# Designing a nanobody against dihydropteroate synthase

The target is bacterial dihydropteroate synthase: MKIGNFKFDLENRTAVVGIVNLTDDSFSGDGIGSDIDKALNLIKLFTDSGVDIIDLGAESTRPKSLYENVIEISENQEIDRVVSVIENLRKISDVPVSIDTRKSKVAHEAVKAGANIINDISMLEYDDEMIEVVKSSSIPYILTHNKPLETNNSVAEQVKIDLIEKIDYLDSNGVDSNKIILDPGFGFNKNYEQNIELHRNLDQICNLGIPVLVGTSRKSFLGEIAGSVSIEEREEISIASVIVCREKGAKLFRVHDAAAVKNLLEFIEKLS

The starting nanobody, numbered sequentially rather than by an antibody scheme: EVQLVESGGGLVQAGGSLRLSCVASGIIVEKAALAWYRQPPGNERDWVATIHRKIIAYADSVKGRFTVSRDNAKNTLYLQMNSLEPEDTATYYCWDFRNKIWGQGTLVTVSS

Backbone model:
Amino acid sequence: MKIGNFKFDLENRTAVVGIVNLTDDSFSGDGIGSDIDKALNLIKLFTDSGVDIIDLGAESTRPKSLYENVIEISENQEIDRVVSVIENLRKISDVPVSIDTRKSKVAHEAVKAGANIINDISMLEYDDEMIEVVKSSSIPYILTHNKPLETNNSVAEQVKIDLIEKIDYLDSNGVDSNKIILDPGFGFNKNYEQNIELHRNLDQICNLGIPVLVGTSRKSFLGEIAGSVSIEEREEISIASVIVCREKGAKLFRVHDAAAVKNLLEFIEKLS
Amino acid sequence: EVQLVESGGGLVQAGGSLRLSCVASGIIVEKAALAWYRQPPGNERDWVATIHRKIIAYADSVKGRFTVSRDNAKNTLYLQMNSLEPEDTATYYCWDFRNKIWGQGTLVTVSS
């Protein structure tokens, strides 16, 4: 798969996607230049460690019901943050950038600035104009399963059906299926048991023949596995989840500690 | 109503070839997400290959030996099986992901 100026052999190799979060945890709205410098330093750490793709987002996707301090920003603030980082990054690096947004205007402006993937966690359900940005940009699109599950199907069956339906919708609208990356949507509209079942049966999603990206890193359901653990302990469980998902056939891993995960996966791939 | 009907199974010696057919009705094979699965005697069904629009994928155990294809005019899915081994002995099924429909299966026996 071609992503920006890079060719990824996702049949034989994995890719690590490093999370760069421009929300209130990293960028509280003061000193745009200071926020840019922090983002660029983290990206440099990732690229120096061999991280393959940078996932950039300025909108929190954390459920407000689970997190008390979620701060919403305007669409224009979201654009300003992501475009500023991408434009400055492009002065020094051509590293592939995935834009994490559900808003078509944010995606459009990020692509103009140099983004190489659209990562839309809403399944095209948030912004009716997103499909036109995906079509016109001709860059890869991450299709994330994020809708309530039907009660008459297993988790893996329902995820497959919903993804196939959206793949067909994208294709009928001129988006080539070889530009799609699938995300089964761990932690999105799924309870603890459903996330466990999805791990066990992830091979069924991978057998659709489209590269699968998983994003389990630090998600709240990991705490339930080990009895409400700290963020540091979730990091360890996140790594275990990545290894399990890789063995089931996943090819891209969206993670916070991307430098560490890249080193671990390179070691594992040398043992193959 | 969606129906899938497999055919082309039989007895073949190791190193031989067979072509399986899956004739579909109630769906358009050109656009459908379809797969071949196989069930070895006394075992669970194993994934063999998927075809969906321009996407084709194979299980590692059959890569380079098996080829999936379509004849859109006949609304038929094919599985060309070359360099057959005794481990390929199974009942082969076609599967429609969206409608969750299996065909009746066709038996392939590979003798040593």

Nothing here is measured; every structure and outcome is a computed prediction.

## The three binding loops

Step 1. What happens when the binder's CDR2 takes the substitution I55G?

Prediction: The change is predicted to be strongly damaging. Binder Ile55 rests against target loop residues Ser177, Gly209 and Ile210, and with glycine no reliable binding arrangement emerges. Removing the side chain probably empties that contact and loosens the binder's loop. The starting design is kept.

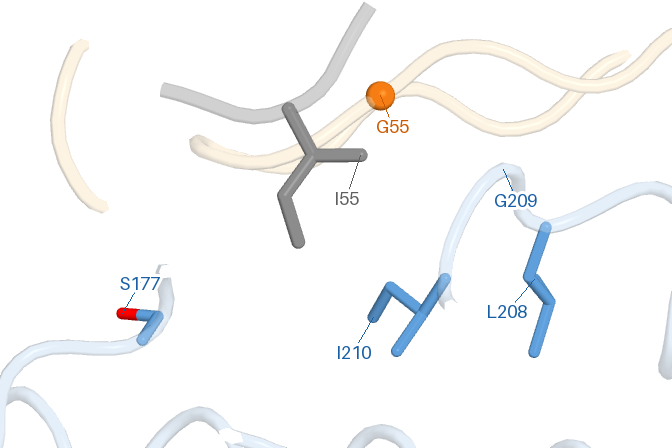
I55G beside target Ser177, Leu208, Gly209 and Ile210, with the old side chain in gray, the new residue in orange and the target in blue. Only one of the repeated predictions is pictured each time, with dashes for its possible hydrogen bonds; the text counts only contacts that most of the models share.

Step 2. How does A33V, in CDR1, fare?

Prediction: Valine is expected to be very damaging, and alanine stays. Binder Ala33 touches Ile164 on a target helix, whereas the variant cannot be placed with confidence. Valine branches right beside the backbone and may fit awkwardly, though the contacts do not establish this.

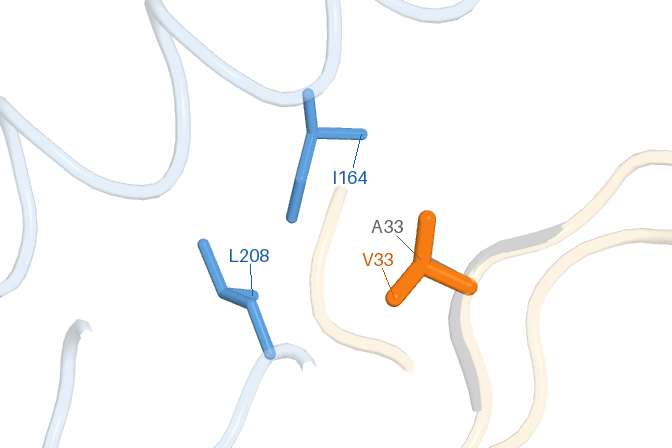
A33V laid onto the earlier design's pose, with target Ile164 and Leu208.

Step 3. What comes of pairing H52I in CDR2 with K100Y in CDR3?

Prediction: The pair is predicted to be severely damaging and is dropped. Binder His52 contacts target Ile167 and hydrogen-bonds to Asp168, while binder Lys100 hydrogen-bonds to target Asn153. The variant has no convincing pose. Isoleucine lacks a polar side chain and tyrosine lacks a charge, so either could be responsible.

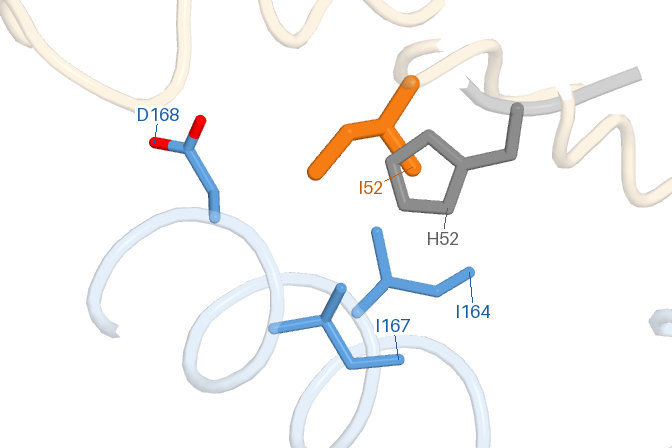
H52I near target Ile164, Ile167 and Asp168.

Step 4. What does A33F do in CDR1?

Prediction: Phenylalanine is predicted to be highly advantageous, and this becomes the best design so far. Where alanine touched target Ile164, the ring lies against target Leu208, and the binder shifts. Its framework Trp47 gains a hydrogen bond to the backbone of target Asn207, its Ile55 reaches target Asn178, and its Ala57 meets target Gly209.

In exchange, binder His52 lets go of target Ile167 and Asp168, and binder Arg53 stops leaning on Asp168. A broad, flat ring seems to suit this hydrophobic patch and to seat the binder better along the neighboring loop.

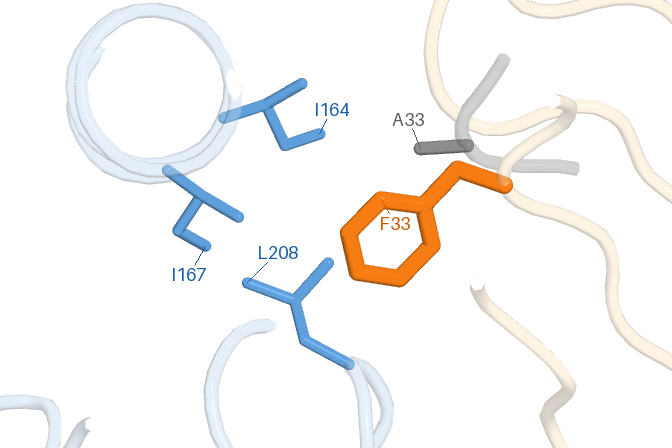
A33F among target Ile164, Ile167 and Leu208.

## Target Leu208 and its surroundings

Step 5. With binder Phe33 in place, what follows from T50I in CDR2?

Prediction: The computed effect is strongly damaging, so threonine remains. Binder Thr50 hydrogen-bonds to the backbone of target Asn207 and nestles against Leu208 and Gly209. Ile50 instead touches target Ile164, in a different pose. A purely hydrocarbon side chain cannot bond to a backbone, which probably costs the binder an anchor.

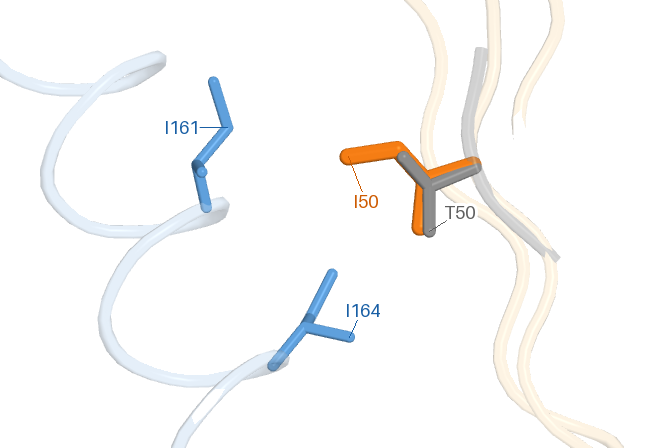
T50I with target Ile161 and Ile164, the old binder laid onto the new pose.

Step 6. Suppose A57V in CDR2 comes with R98K in CDR3: what then?

Prediction: Together they are predicted to be very damaging, and neither is kept. In the best design so far, binder Ala57 sits against target Gly209, and binder Arg98 forms a salt bridge with target Asp168. The variant's placement is uncertain. Valine may crowd the loop, or lysine may miss arginine's geometry despite keeping its charge.

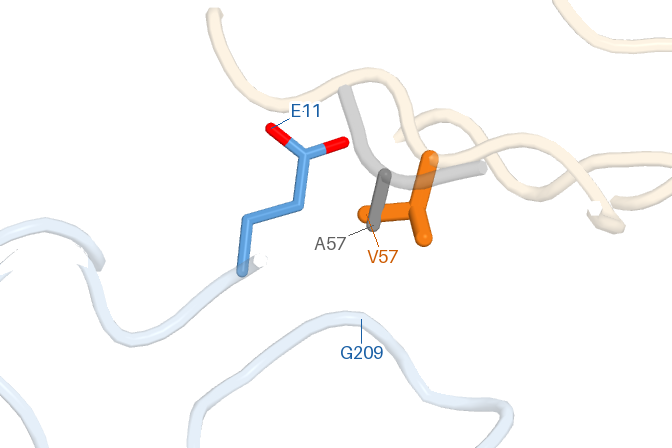
A57V beside target Glu11 and Gly209.

Step 7. How does the binder respond to F33G in CDR1 plus K100P in CDR3?

Prediction: This combination is expected to be severely damaging and is set aside. It removes the ring that meets target Leu208 and the lysine that now pairs with target Glu157, and no dependable complex results. Glycine and proline also alter backbone flexibility, so the possible causes cannot be separated.

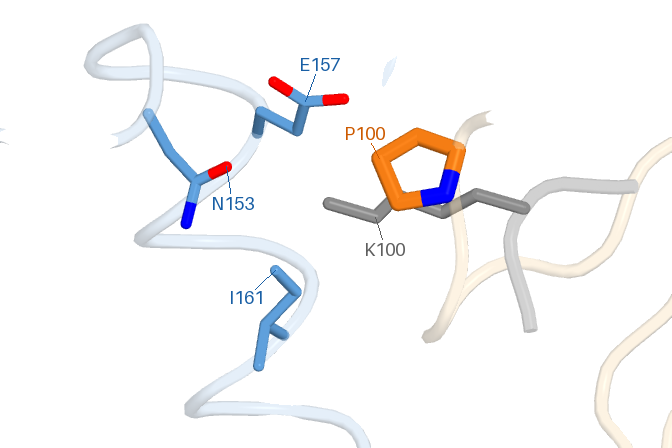
K100P near target Asn153, Glu157 and Ile161.

Step 8. What about two tyrosines in CDR2, R53Y and A57Y?

Prediction: They are predicted to be strongly damaging, leaving the best design so far unchanged. Binder Arg53 forms a salt bridge with target Asp171 and binder Ala57 touches target Gly209, but the double variant finds no clear seat. A ring may be too large for the space at position 57, although this step does not isolate it.

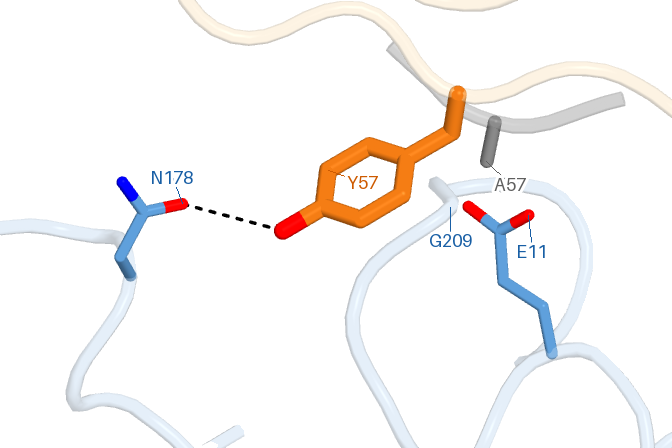
A57Y with target Glu11, Asn178 and Gly209.

Step 9. What is the effect of F33P alone in CDR1?

Prediction: Proline comes out as very damaging, and phenylalanine stays. The position trades target Leu208 for Ile164. Binder His52 and Arg53 bond to target Asp168 again, while binder Trp47 loses its hydrogen bond to target Asn207 and binder Ile55 leaves target Asn178. This resembles the starting interface, suggesting that the recovered polar contacts are worth less than the arrangement around the aromatic ring.

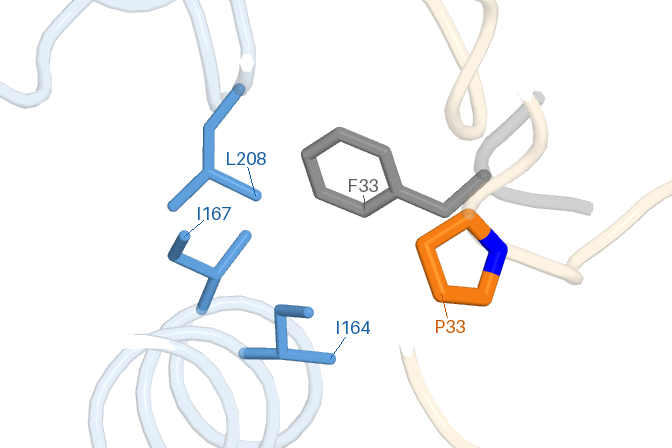
F33P among target Ile164, Ile167 and Leu208.

## The acidic helix and adjoining loops

Step 10. Where does R98M, in CDR3, leave the design?

Prediction: Methionine is predicted to be severely damaging and is not adopted. Binder Arg98 lies against target Asp168 and pairs with its charge; after the substitution, no pose is trustworthy. Methionine is long and flexible but neutral, so the salt bridge probably matters.

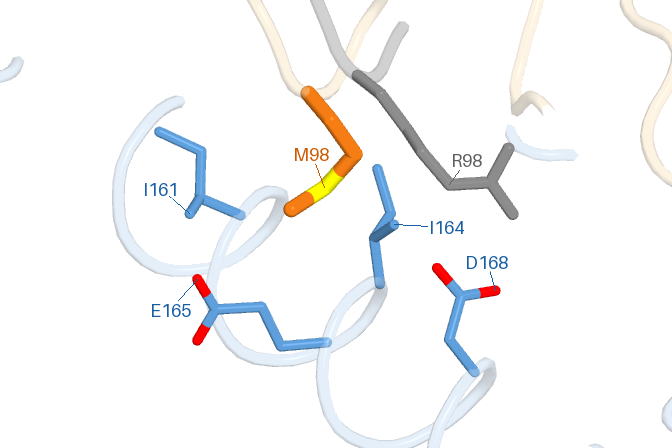
R98M facing target Ile161, Ile164, Glu165 and Asp168.

Step 11. What do R53Q in CDR2 and F97L in CDR3 do together?

Prediction: Their joint effect is computed to be strongly damaging, and both are discarded. Binder Gln53 replaces the salt bridge to target Asp171 with hydrogen bonds to Asp171 and Ser177. Binder Leu97 meets target Lys160 and Ile164, where phenylalanine met Leu208.

Elsewhere, binder Ile55 exchanges target Asn178 for Gly209 and Ile210, and binder Lys100 bonds to target Asn153. Binder Trp47 loses its bond to target Asn207, and binder Ala57 leaves target Gly209. This again looks like a drift toward the starting arrangement, which either substitution might cause.

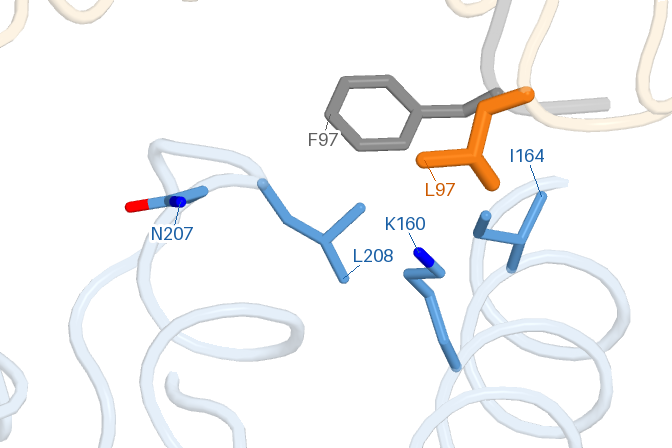
F97L with target Lys160, Ile164, Asn207 and Leu208.

Step 12. How do T50S and K54R, both in CDR2, turn out?

Prediction: The two are predicted to be very damaging and are not carried forward. Binder Thr50 fits against target Asn207, Leu208 and Gly209, while binder Lys54 only grazes target Asp176. The variant has no well-defined position on the target. Serine keeps the hydroxyl, so threonine's methyl group may matter, but arginine cannot be ruled out as the cause.

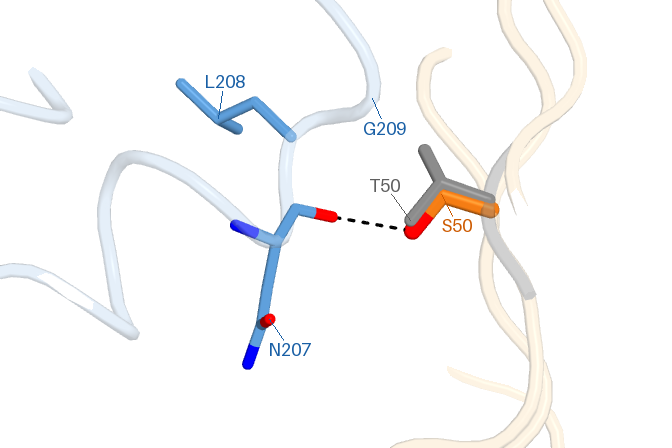
T50S beside target Asn207, Leu208 and Gly209.

Step 13. What happens with R53N and I56L, also in CDR2?

Prediction: The pair is predicted to be advantageous, and both enter the best design so far. Binder Asn53 gives up the salt bridge to target Asp171 and only brushes Asp171 and Ser177. Binder Ile56 had a marginal contact with target Glu11, and Leu56 has no consistent partner. Binder Ile55 gains contact with target Gly209. These contacts do not clearly explain the gain, but the salt bridge appears dispensable here.

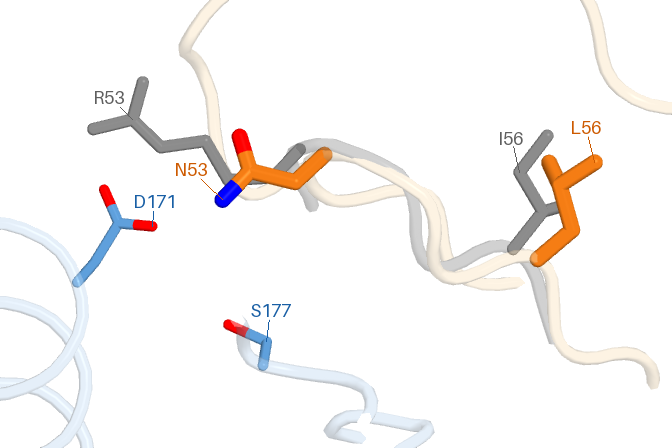
R53N and I56L, with target Asp171 and Ser177.

## The hydrophobic patch and its rim

Step 14. What does F33W bring to CDR1?

Prediction: Tryptophan is expected to be advantageous and is carried forward. Phenylalanine touched target Leu208 alone, whereas Trp33 spans Ile164, Ile167, Leu208 and Ile210 and hydrogen-bonds to the Leu208 backbone. Binder Asn53 also gains a hydrogen bond to target Ser177. The larger ring probably fills the hydrophobic patch more completely, and its NH offers a donor that phenylalanine lacks.

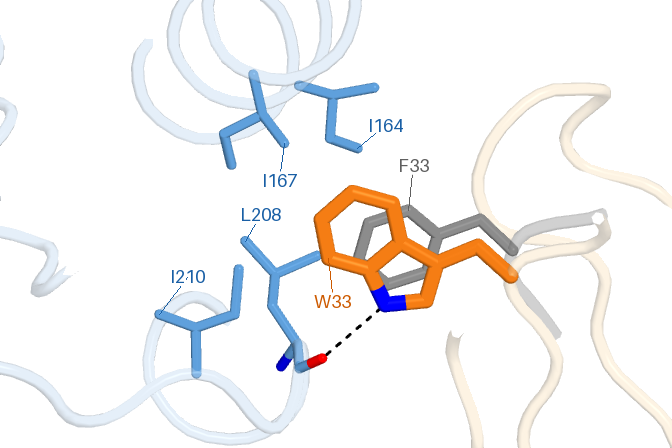
F33W among target Ile164, Ile167, Leu208 and Ile210.

Step 15. How does K100R fare in CDR3?

Prediction: Arginine is predicted to be strongly damaging, so lysine stays. Binder Lys100 forms a salt bridge with target Glu157 and rests on Ile161. Arginine keeps both, adding packing against Glu157 and a hydrogen bond to target Asn153. The contacts do not account for the loss, a reminder that more contacts need not mean a better design.

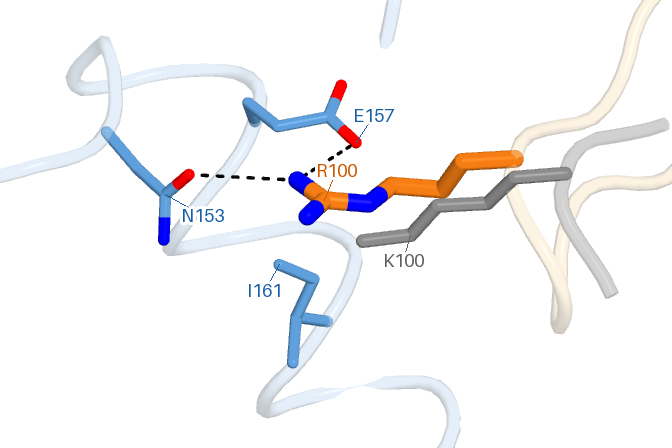
K100R near target Asn153, Glu157 and Ile161.

Step 16. What follows from I55R in CDR2?

Prediction: It is predicted to be tolerated, with essentially no change, and isoleucine is retained. Binder Ile55 covers target Ser177, Asn178, Gly209 and Ile210. Arginine lies along Asn178, Gly209, Ile210 and Pro211 and hydrogen-bonds to the target backbone at Ser177, Asn178 and Ile180, while binder His52 loses its bond to Ser177. Arginine's long stem seems to supply the packing that glycine could not.

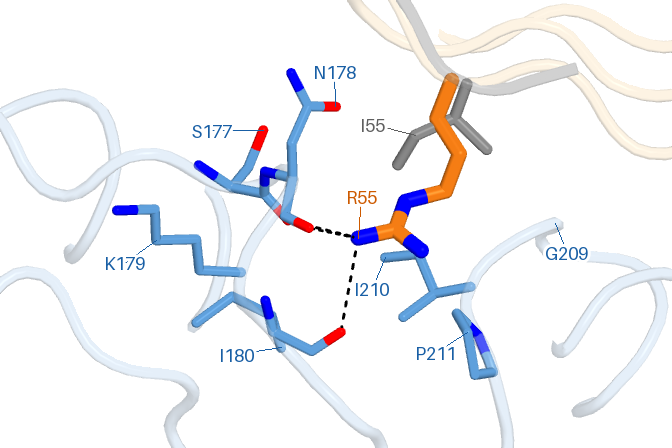
I55R with target Ser177 to Ile180 and Gly209 to Pro211.

Step 17. What is the effect of T50H in CDR2?

Prediction: Histidine is computed to be severely damaging, and threonine is kept. Binder Thr50 bonds to the backbone of target Asn207 and touches Leu208 and Gly209, but the histidine variant cannot be reliably positioned. The ring can form hydrogen bonds, so its size or shape is the likelier problem.

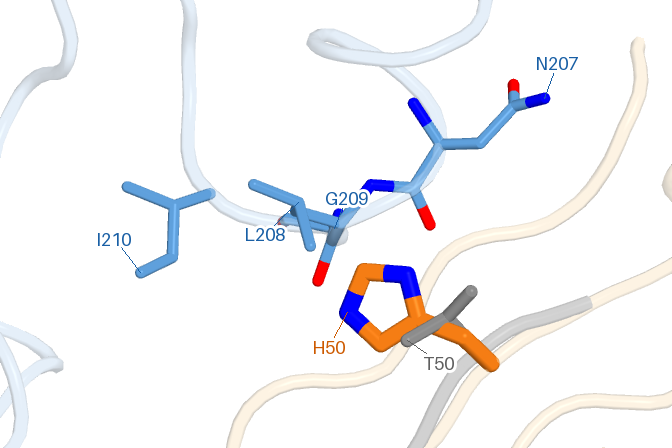
T50H laid onto the earlier design's pose, with target Asn207, Leu208, Gly209 and Ile210.

## The whole interface

The best design overall comes from step 14 and is predicted to be far better than the start. It carries A33W, R53N and I56L: EVQLVESGGGLVQAGGSLRLSCVASGIIVEKAWLAWYRQPPGNERDWVATIHNKILAYADSVKGRFTVSRDNAKNTLYLQMNSLEPEDTATYYCWDFRNKIWGQGTLVTVSS

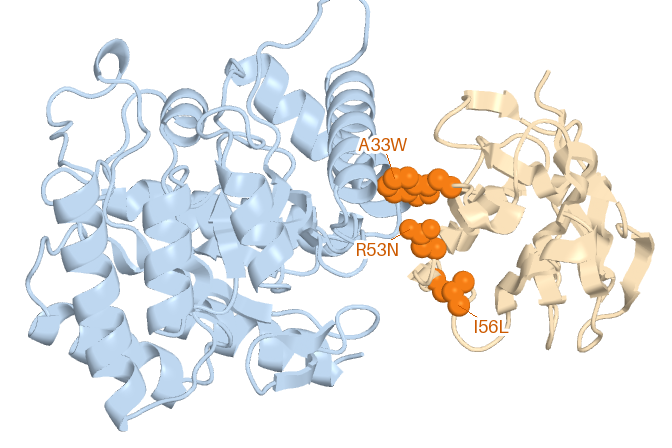
The final complex, with the target in pale blue, the binder in pale orange and the side chains that differ from the start as orange spheres.

What does this target want from a binder? The predictions favor a large aromatic at binder position 33, with tryptophan the best of those tried, covering target Ile164, Ile167, Leu208 and Ile210. Binder Phe97 also meets Leu208. Beside this patch, binder Trp47 and Thr50 hydrogen-bond to the backbone of target Asn207, and the small binder Ala57 lies against target Gly209. Position 55 appears to need a side chain large enough to reach the target's loops, and either isoleucine or arginine serves.

At the rim, the predictions favor binder Arg98 opposite target Asp168 and binder Lys100 opposite target Glu157. Neutral, polar Asn53, tested only alongside Leu56, joins binder His52 in bonding to target Ser177.

They disfavor valine or proline at binder position 33, isoleucine or histidine at 50, glycine at 55, methionine at 98 and even arginine at 100. Serine at 50, larger residues at 57 and leucine at 97 are also suspect, though each is predicted to be damaging only as part of a pair.